# Reading an antibody interface with Cmr5, substitution by substitution

Our target is the CRISPR type III-B/RAMP module-associated protein Cmr5 from Methanocella.

Target sequence, whose residues carry no prefix: MYSTTKELSRYRDLIIRDAVNRFRGAAYFAGKGQPPEDIAHAVCEGLMDLLMEPSQARDVATVRRYMEWLYNLIRKEGKKTDTTIRFLDEFEEIITRRLDNKQDAEVDVFFEICREIVENKHKQLIGKP

Starting antibody Fv, with heavy (H:) and light (L:) chains each numbered sequentially: VH: QVQLQESGPGLVAPSQSLSITCTVSGFPLSKIYANWVRQPPGKGLEWLGMIGRHGGTDYNSALKSRLSISKDNSKSQVFLKMNSLHTDDTARYYCARIENGALAYWGQGTTLTVSS VL: DIVLTQSPASLSASVGETVTITCRASGNVNSLLAWYQQKQGKSPQLLVYYADKLADGVPSRFSGSGSGTQYSLKINSLQPDDFGSYYCQHEYGGKLTFGGGTKLEIK

Every structure and outcome here is a prediction, and none rests on a binding measurement.

## H:G52S/H:G56S/L:E91G

We begin with H:G52S/H:G56S/L:E91G, which is predicted to weaken binding greatly. In the starting design, the CDR-H2 glycines just brush E93, while L:E91 in CDR-L3 forms salt bridges with R97 and R98. The variant has no reliable pose, so its contacts are unknown. Glycine cannot pair with those arginines, which is one plausible cause, and the serines may also crowd CDR-H2. The start remains our working design.

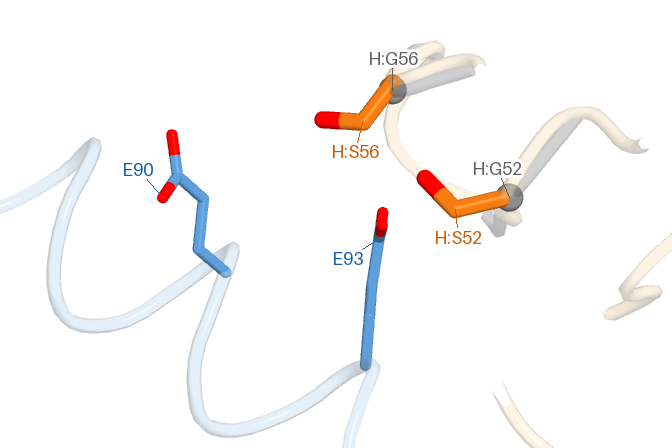
H:G56S and H:G52S near E90 and E93, overlaid on the earlier pose, with old side chains gray, new ones orange and target residues blue. These views use one predicted model apiece and draw its polar contacts as dashes; only those that persist from model to model count as bonds in the text.

## H:F27H/L:Y50L

H:F27H/L:Y50L is expected to be a much weaker binder, and we set it aside. H:F27 in CDR-H1 rests against N101. L:Y50 in CDR-L2 lies against Y11 and hydrogen-bonds to the R98 backbone. Leucine offers neither a ring nor a hydroxyl, so it probably suits that spot poorly, but without a dependable pose we cannot apportion blame.

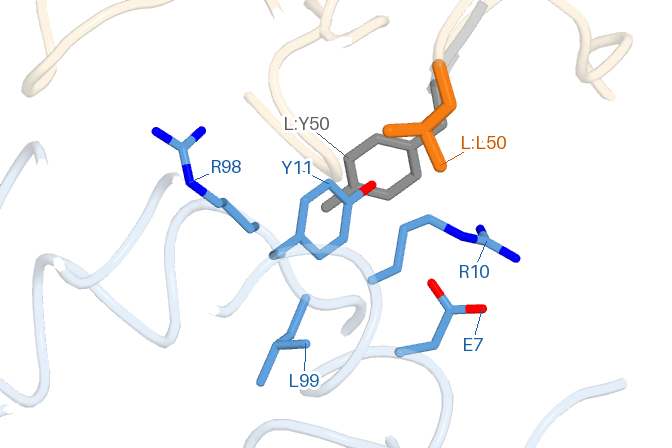
L:Y50L with target residues Y11, R98 and L99.

## H:R53K/L:Y92E

With H:R53K/L:Y92E, the change is expected to enhance affinity. In CDR-H2, lysine keeps the arginine's salt bridges to E92 and D104, though it gives up D108 and a backbone hydrogen bond to E93. In CDR-L3, the tyrosine lay against R17 and D18 and hydrogen-bonded to N21. Glutamate instead touches L14 and forms a salt bridge with R17, despite the like charge of D18 nearby.

That charge pairing may help, as may new packing of H:M50 against R97, but neither substitution is tested alone. This becomes the working design.

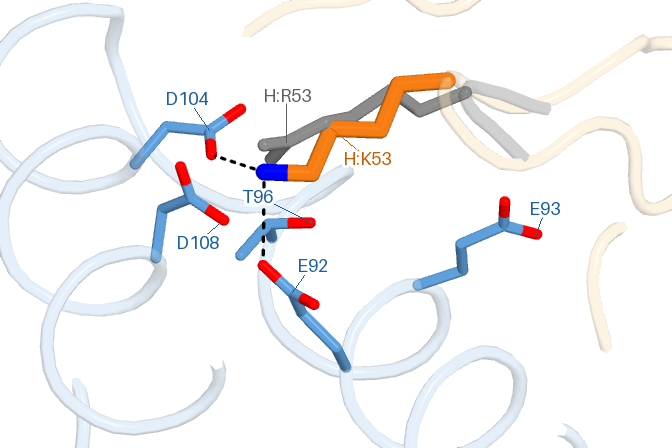
H:R53K among E92, D104 and D108.

## H:Y33I/L:K53R/L:E91Y

Next, H:Y33I/L:K53R/L:E91Y ranks far lower and yields no trustworthy pose, so we drop it. H:Y33 in CDR-H1 covers E93, T96 and R97 and hydrogen-bonds to T96, which an isoleucine side chain cannot do. L:K53 in CDR-L2 sits near the like-charged R10, and arginine retains that charge. Notice that we again lose the acid facing R97 and R98, which strengthens the suspicion that L:E91 matters.

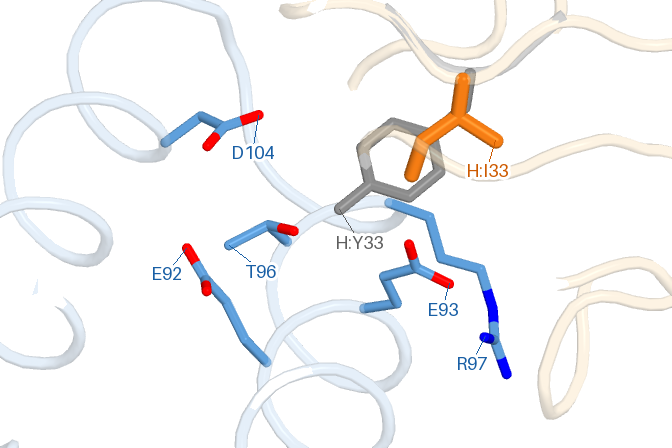
H:Y33I beside E93, T96 and R97, overlaid on the earlier pose.

## H:G52V/H:N100D

H:G52V/H:N100D is expected to reduce affinity sharply, and the working design stands. H:N100 in CDR-H3 hydrogen-bonds to the backbone of L99 and D100 and lies against D100. Aspartate would bring a negative charge up to that acid, while valine may be too bulky for the H:G52 site beside E93. These remain inferences, because the variant's placement is uncertain.

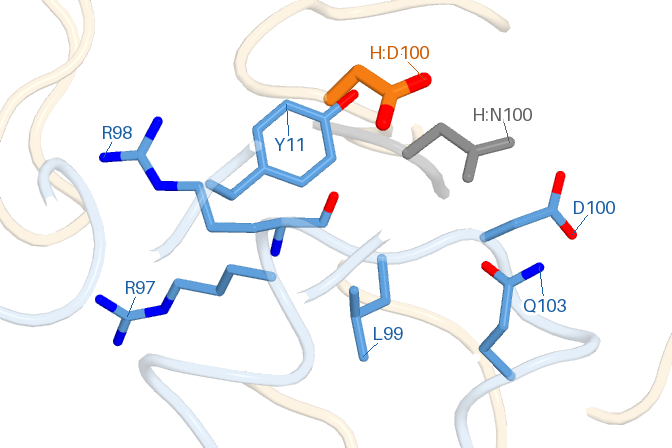
H:N100D near R97, L99 and D100.

## H:Y33H/H:E99Q

The pair H:Y33H/H:E99Q is predicted to strengthen binding substantially. Histidine in CDR-H1 preserves the tyrosine's packing against E93 and R97 and its hydrogen bond to T96, and adds one to the R97 backbone. In CDR-H3, the glutamate only grazed the target, whereas glutamine hydrogen-bonds to N101.

A compact polar ring may fit this helix better, and removing a charge near D100 could also help. We carry both forward, even though some light-chain contacts disappear, including a salt bridge from L:D52 to R10.

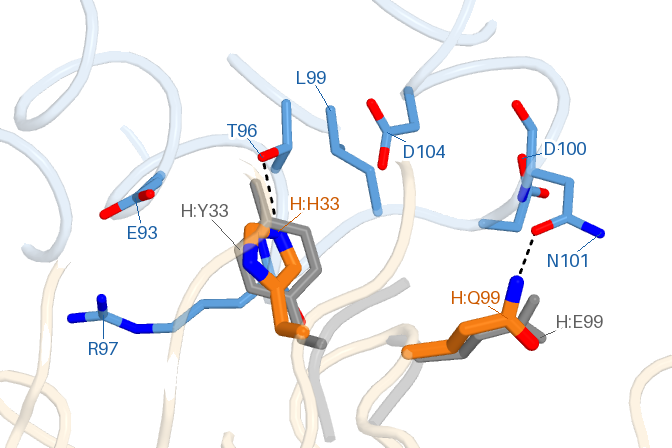
H:Y33H and H:E99Q with E93, T96, R97 and N101.

## H:N100I/H:G101R

H:N100I/H:G101R ranks far below the working design and is discarded. These CDR-H3 neighbours meet the target backbone to backbone, H:N100 at L99 and H:G101 at R97. No credible pose emerges. Such close pairing may tolerate branching or bulk poorly, and arginine would add positive charge near R97 and R98.

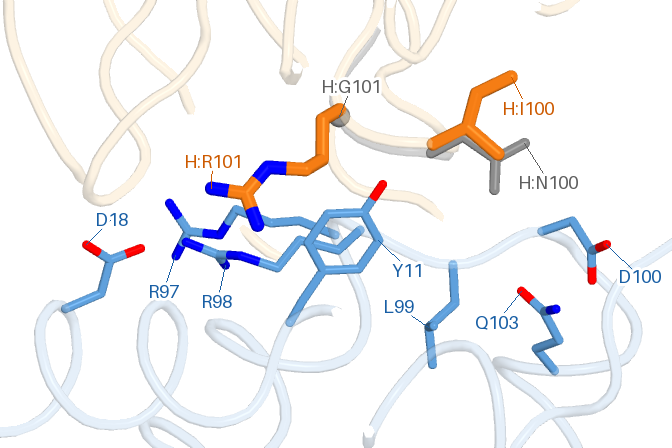
H:N100I and H:G101R around R97, R98, L99 and D100.

## L:K53Y/L:G94S

Turning to L:K53Y/L:G94S, we expect a much weaker binder. Tyrosine in CDR-L2 replaces the like-charge encounter with R10 by packing and a hydrogen bond. Serine in CDR-L3 only skims R97, as glycine did. Elsewhere, L:G93 gains hydrogen bonds to R97 and R98, while the H:M50 contact with R97 and the H:D58 salt bridge to R22 vanish. These mixed changes do not explain so large a drop. We keep the working design.

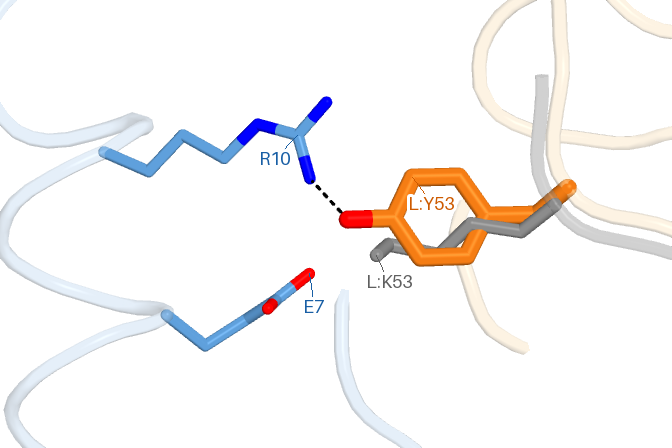
L:K53Y next to E7 and R10.

## H:D58S/L:L32F/L:Y50F

H:D58S/L:L32F/L:Y50F is predicted to weaken binding severely, and it goes no further. H:D58 in CDR-H2 pairs with R22, and L:L32 in CDR-L1 nestles against L14 and R98, where a larger ring might not fit. At L:50, phenylalanine keeps the ring but lacks the hydroxyl, the likely donor to the R98 backbone. Both variants that remove this hydroxyl lack a reliable pose, although both carry other substitutions too.

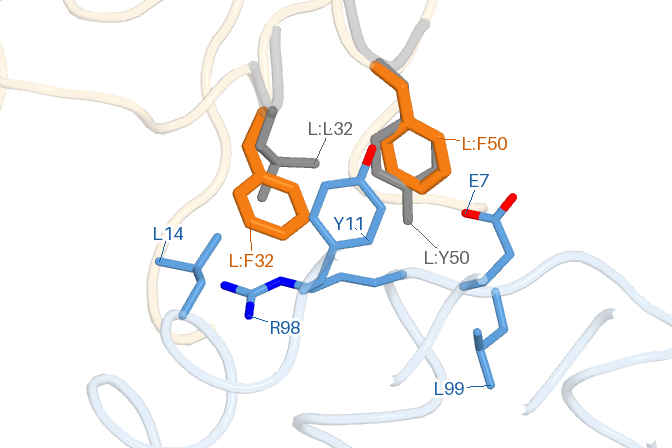
L:Y50F and L:L32F near Y11, L14 and R98, overlaid on the earlier pose.

## H:I32M/H:H54F/L:G93E

For H:I32M/H:H54F/L:G93E, predicted affinity is essentially unchanged. Neither residue at H:32 in CDR-H1 touches the target consistently. Phenylalanine in CDR-H2 keeps histidine's packing along D89, E92 and E93 but loses the hydrogen bond to E92. In CDR-L3, glutamate trades a backbone hydrogen bond to D18 for packing and a hydrogen bond to N21, while bringing its charge close to D18. Gains and costs may cancel, and we adopt none of these.

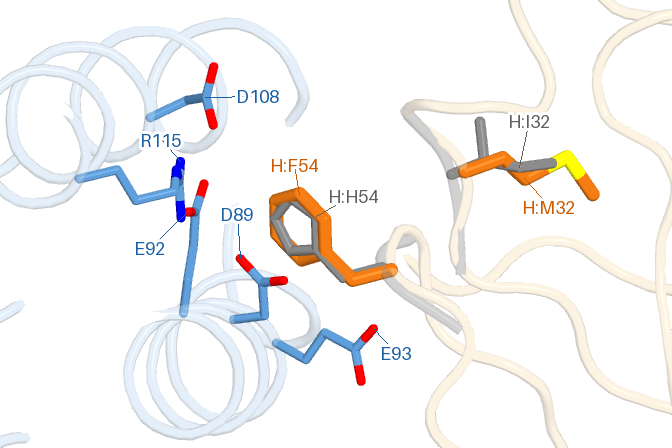
H:H54F and H:I32M, shown with D89, E92 and E93.

## H:Q99E/H:G101S

H:Q99E/H:G101S ranks about level with the working design, which we retain. Back in CDR-H3, glutamate rests against D100 and N101 without glutamine's hydrogen bond, and serine preserves glycine's backbone bond to R97. A small side chain thus seems acceptable at H:101. The result also hints that H:Y33H drove the earlier gain, though the serine prevents a clean comparison.

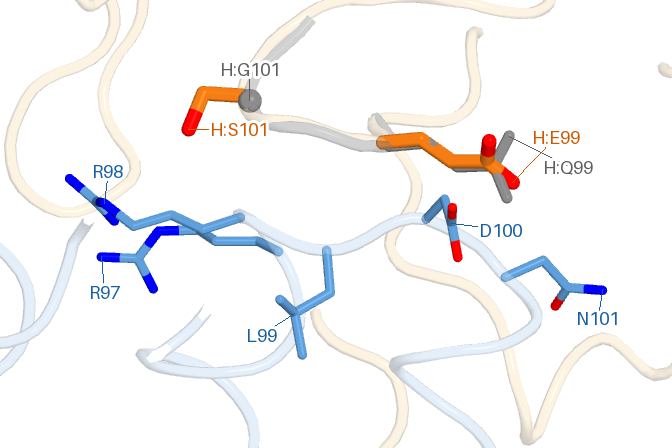
H:Q99E and H:G101S alongside R97, D100 and N101.

## H:H54F/H:G56T/L:K53R

Now H:H54F/H:G56T/L:K53R is expected to be a stronger binder. Phenylalanine again lies along D89, E92 and E93. Nearby in CDR-H2, threonine keeps glycine's backbone bond to E93 and adds side-chain hydrogen bonds to R86 and E93. In CDR-L2, arginine remains near R10, as lysine was, but also touches Y2, forms a salt bridge with E7 and hydrogen-bonds to Y11.

The added polar contacts plausibly supply the gain, though we cannot separate their effects. L:K53R also appeared in a much lower-ranked variant, so its companions there look the likelier culprits. All three substitutions enter the working design.

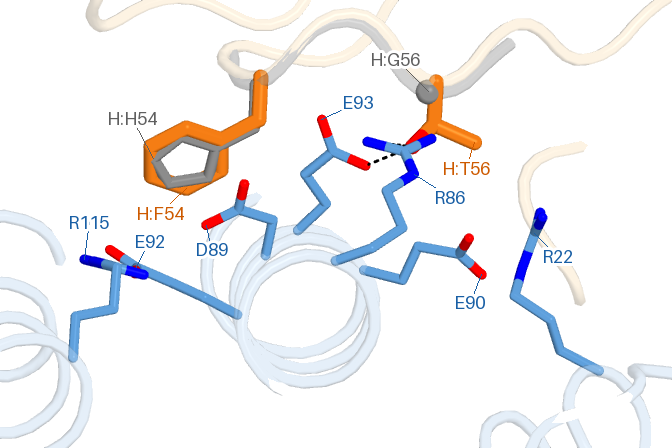
H:H54F and H:G56T with R86, D89, E92 and E93.

## H:F54Y/H:D58T/L:N28T

H:F54Y/H:D58T/L:N28T is predicted to leave binding about the same. In CDR-H2, tyrosine keeps the ring's packing and adds hydrogen bonds to E92, D108 and R115, while threonine at H:58 forfeits the R22 salt bridge. L:28 in CDR-L1 stays marginal to R17. The CDR-H2 changes may offset each other, or both may matter little. Our working design holds.

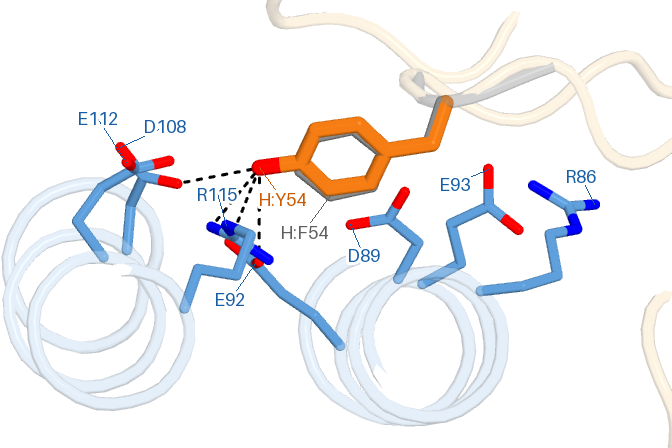
H:F54Y among D89, E92, E93, D108 and R115.

## H:Q99F/L:N28D

With H:Q99F/L:N28D, we expect no appreciable change in affinity. Phenylalanine in CDR-H3 lies against D100 and N101, perhaps making up for glutamine's lost hydrogen bond. Aspartate in CDR-L1 still only grazes R17, so the opposite charges produce no salt bridge. The H:M50 contact with R97 and the H:D58 bridge to R22 drop out, suggesting that neither is essential. Neither substitution is kept.

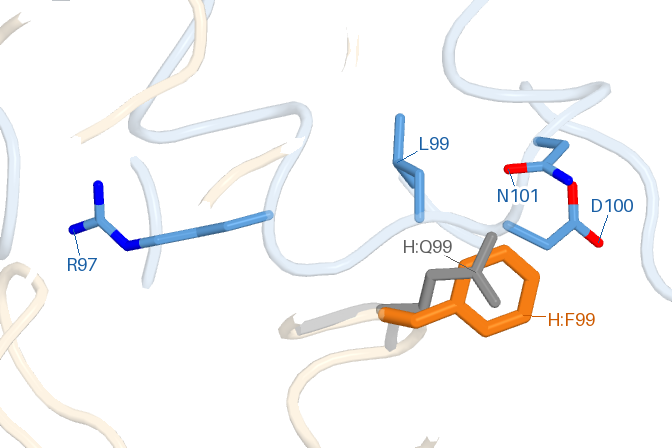
H:Q99F beside D100 and N101.

## What the predictions favor against Cmr5

The best design carries H:Y33H/H:R53K/H:H54F/H:G56T/H:E99Q/L:K53R/L:Y92E. It has a confidently modelled interface and is expected to be a much stronger binder than the start.

Its sequence is: VH: QVQLQESGPGLVAPSQSLSITCTVSGFPLSKIHANWVRQPPGKGLEWLGMIGKFGTTDYNSALKSRLSISKDNSKSQVFLKMNSLHTDDTARYYCARIQNGALAYWGQGTTLTVSS VL: DIVLTQSPASLSASVGETVTITCRASGNVNSLLAWYQQKQGKSPQLLVYYADRLADGVPSRFSGSGSGTQYSLKINSLQPDDFGSYYCQHEEGGKLTFGGGTKLEIK

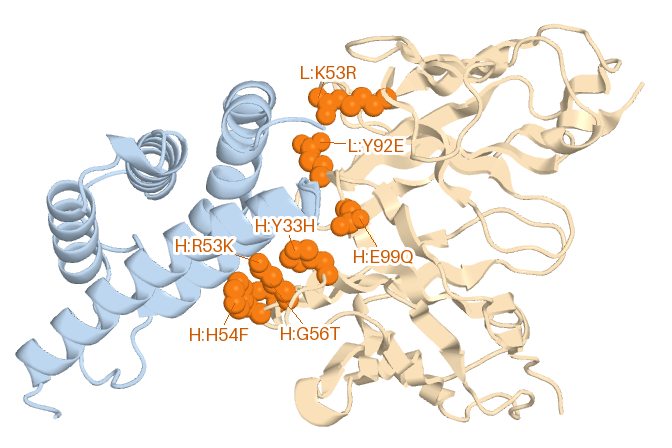
The final complex, with the target pale blue, the binder pale orange and side chains that differ from the start as orange spheres.

Because substitutions come in groups, our lessons for single positions are inferences. Along the target helix from R86 to R98, the predictions favor a compact, hydrogen-bonding ring at H:33, a positive charge at H:53 facing E92, D104 and D108, an aromatic ring at H:54, and threonine at H:56 reaching R86 and E93.

Around R97 to N101, they favor preserving the backbone pairing of H:N100 and a small residue at H:101, with L:E91 matching R97 and R98 and L:Y50 bonding to the R98 backbone. Toward the target's N terminus, they favor arginine at L:53 for E7 and Y11, and glutamate at L:92 for R17. H:99 and L:28 appear permissive, and the H:D58 salt bridge seems dispensable.

The changes to avoid are those that accompany large predicted losses: removing the L:E91 charge or the L:Y50 hydroxyl, enlarging H:G52, replacing H:N100, putting isoleucine at H:33 or arginine at H:101, and combining L:K53Y with L:G94S.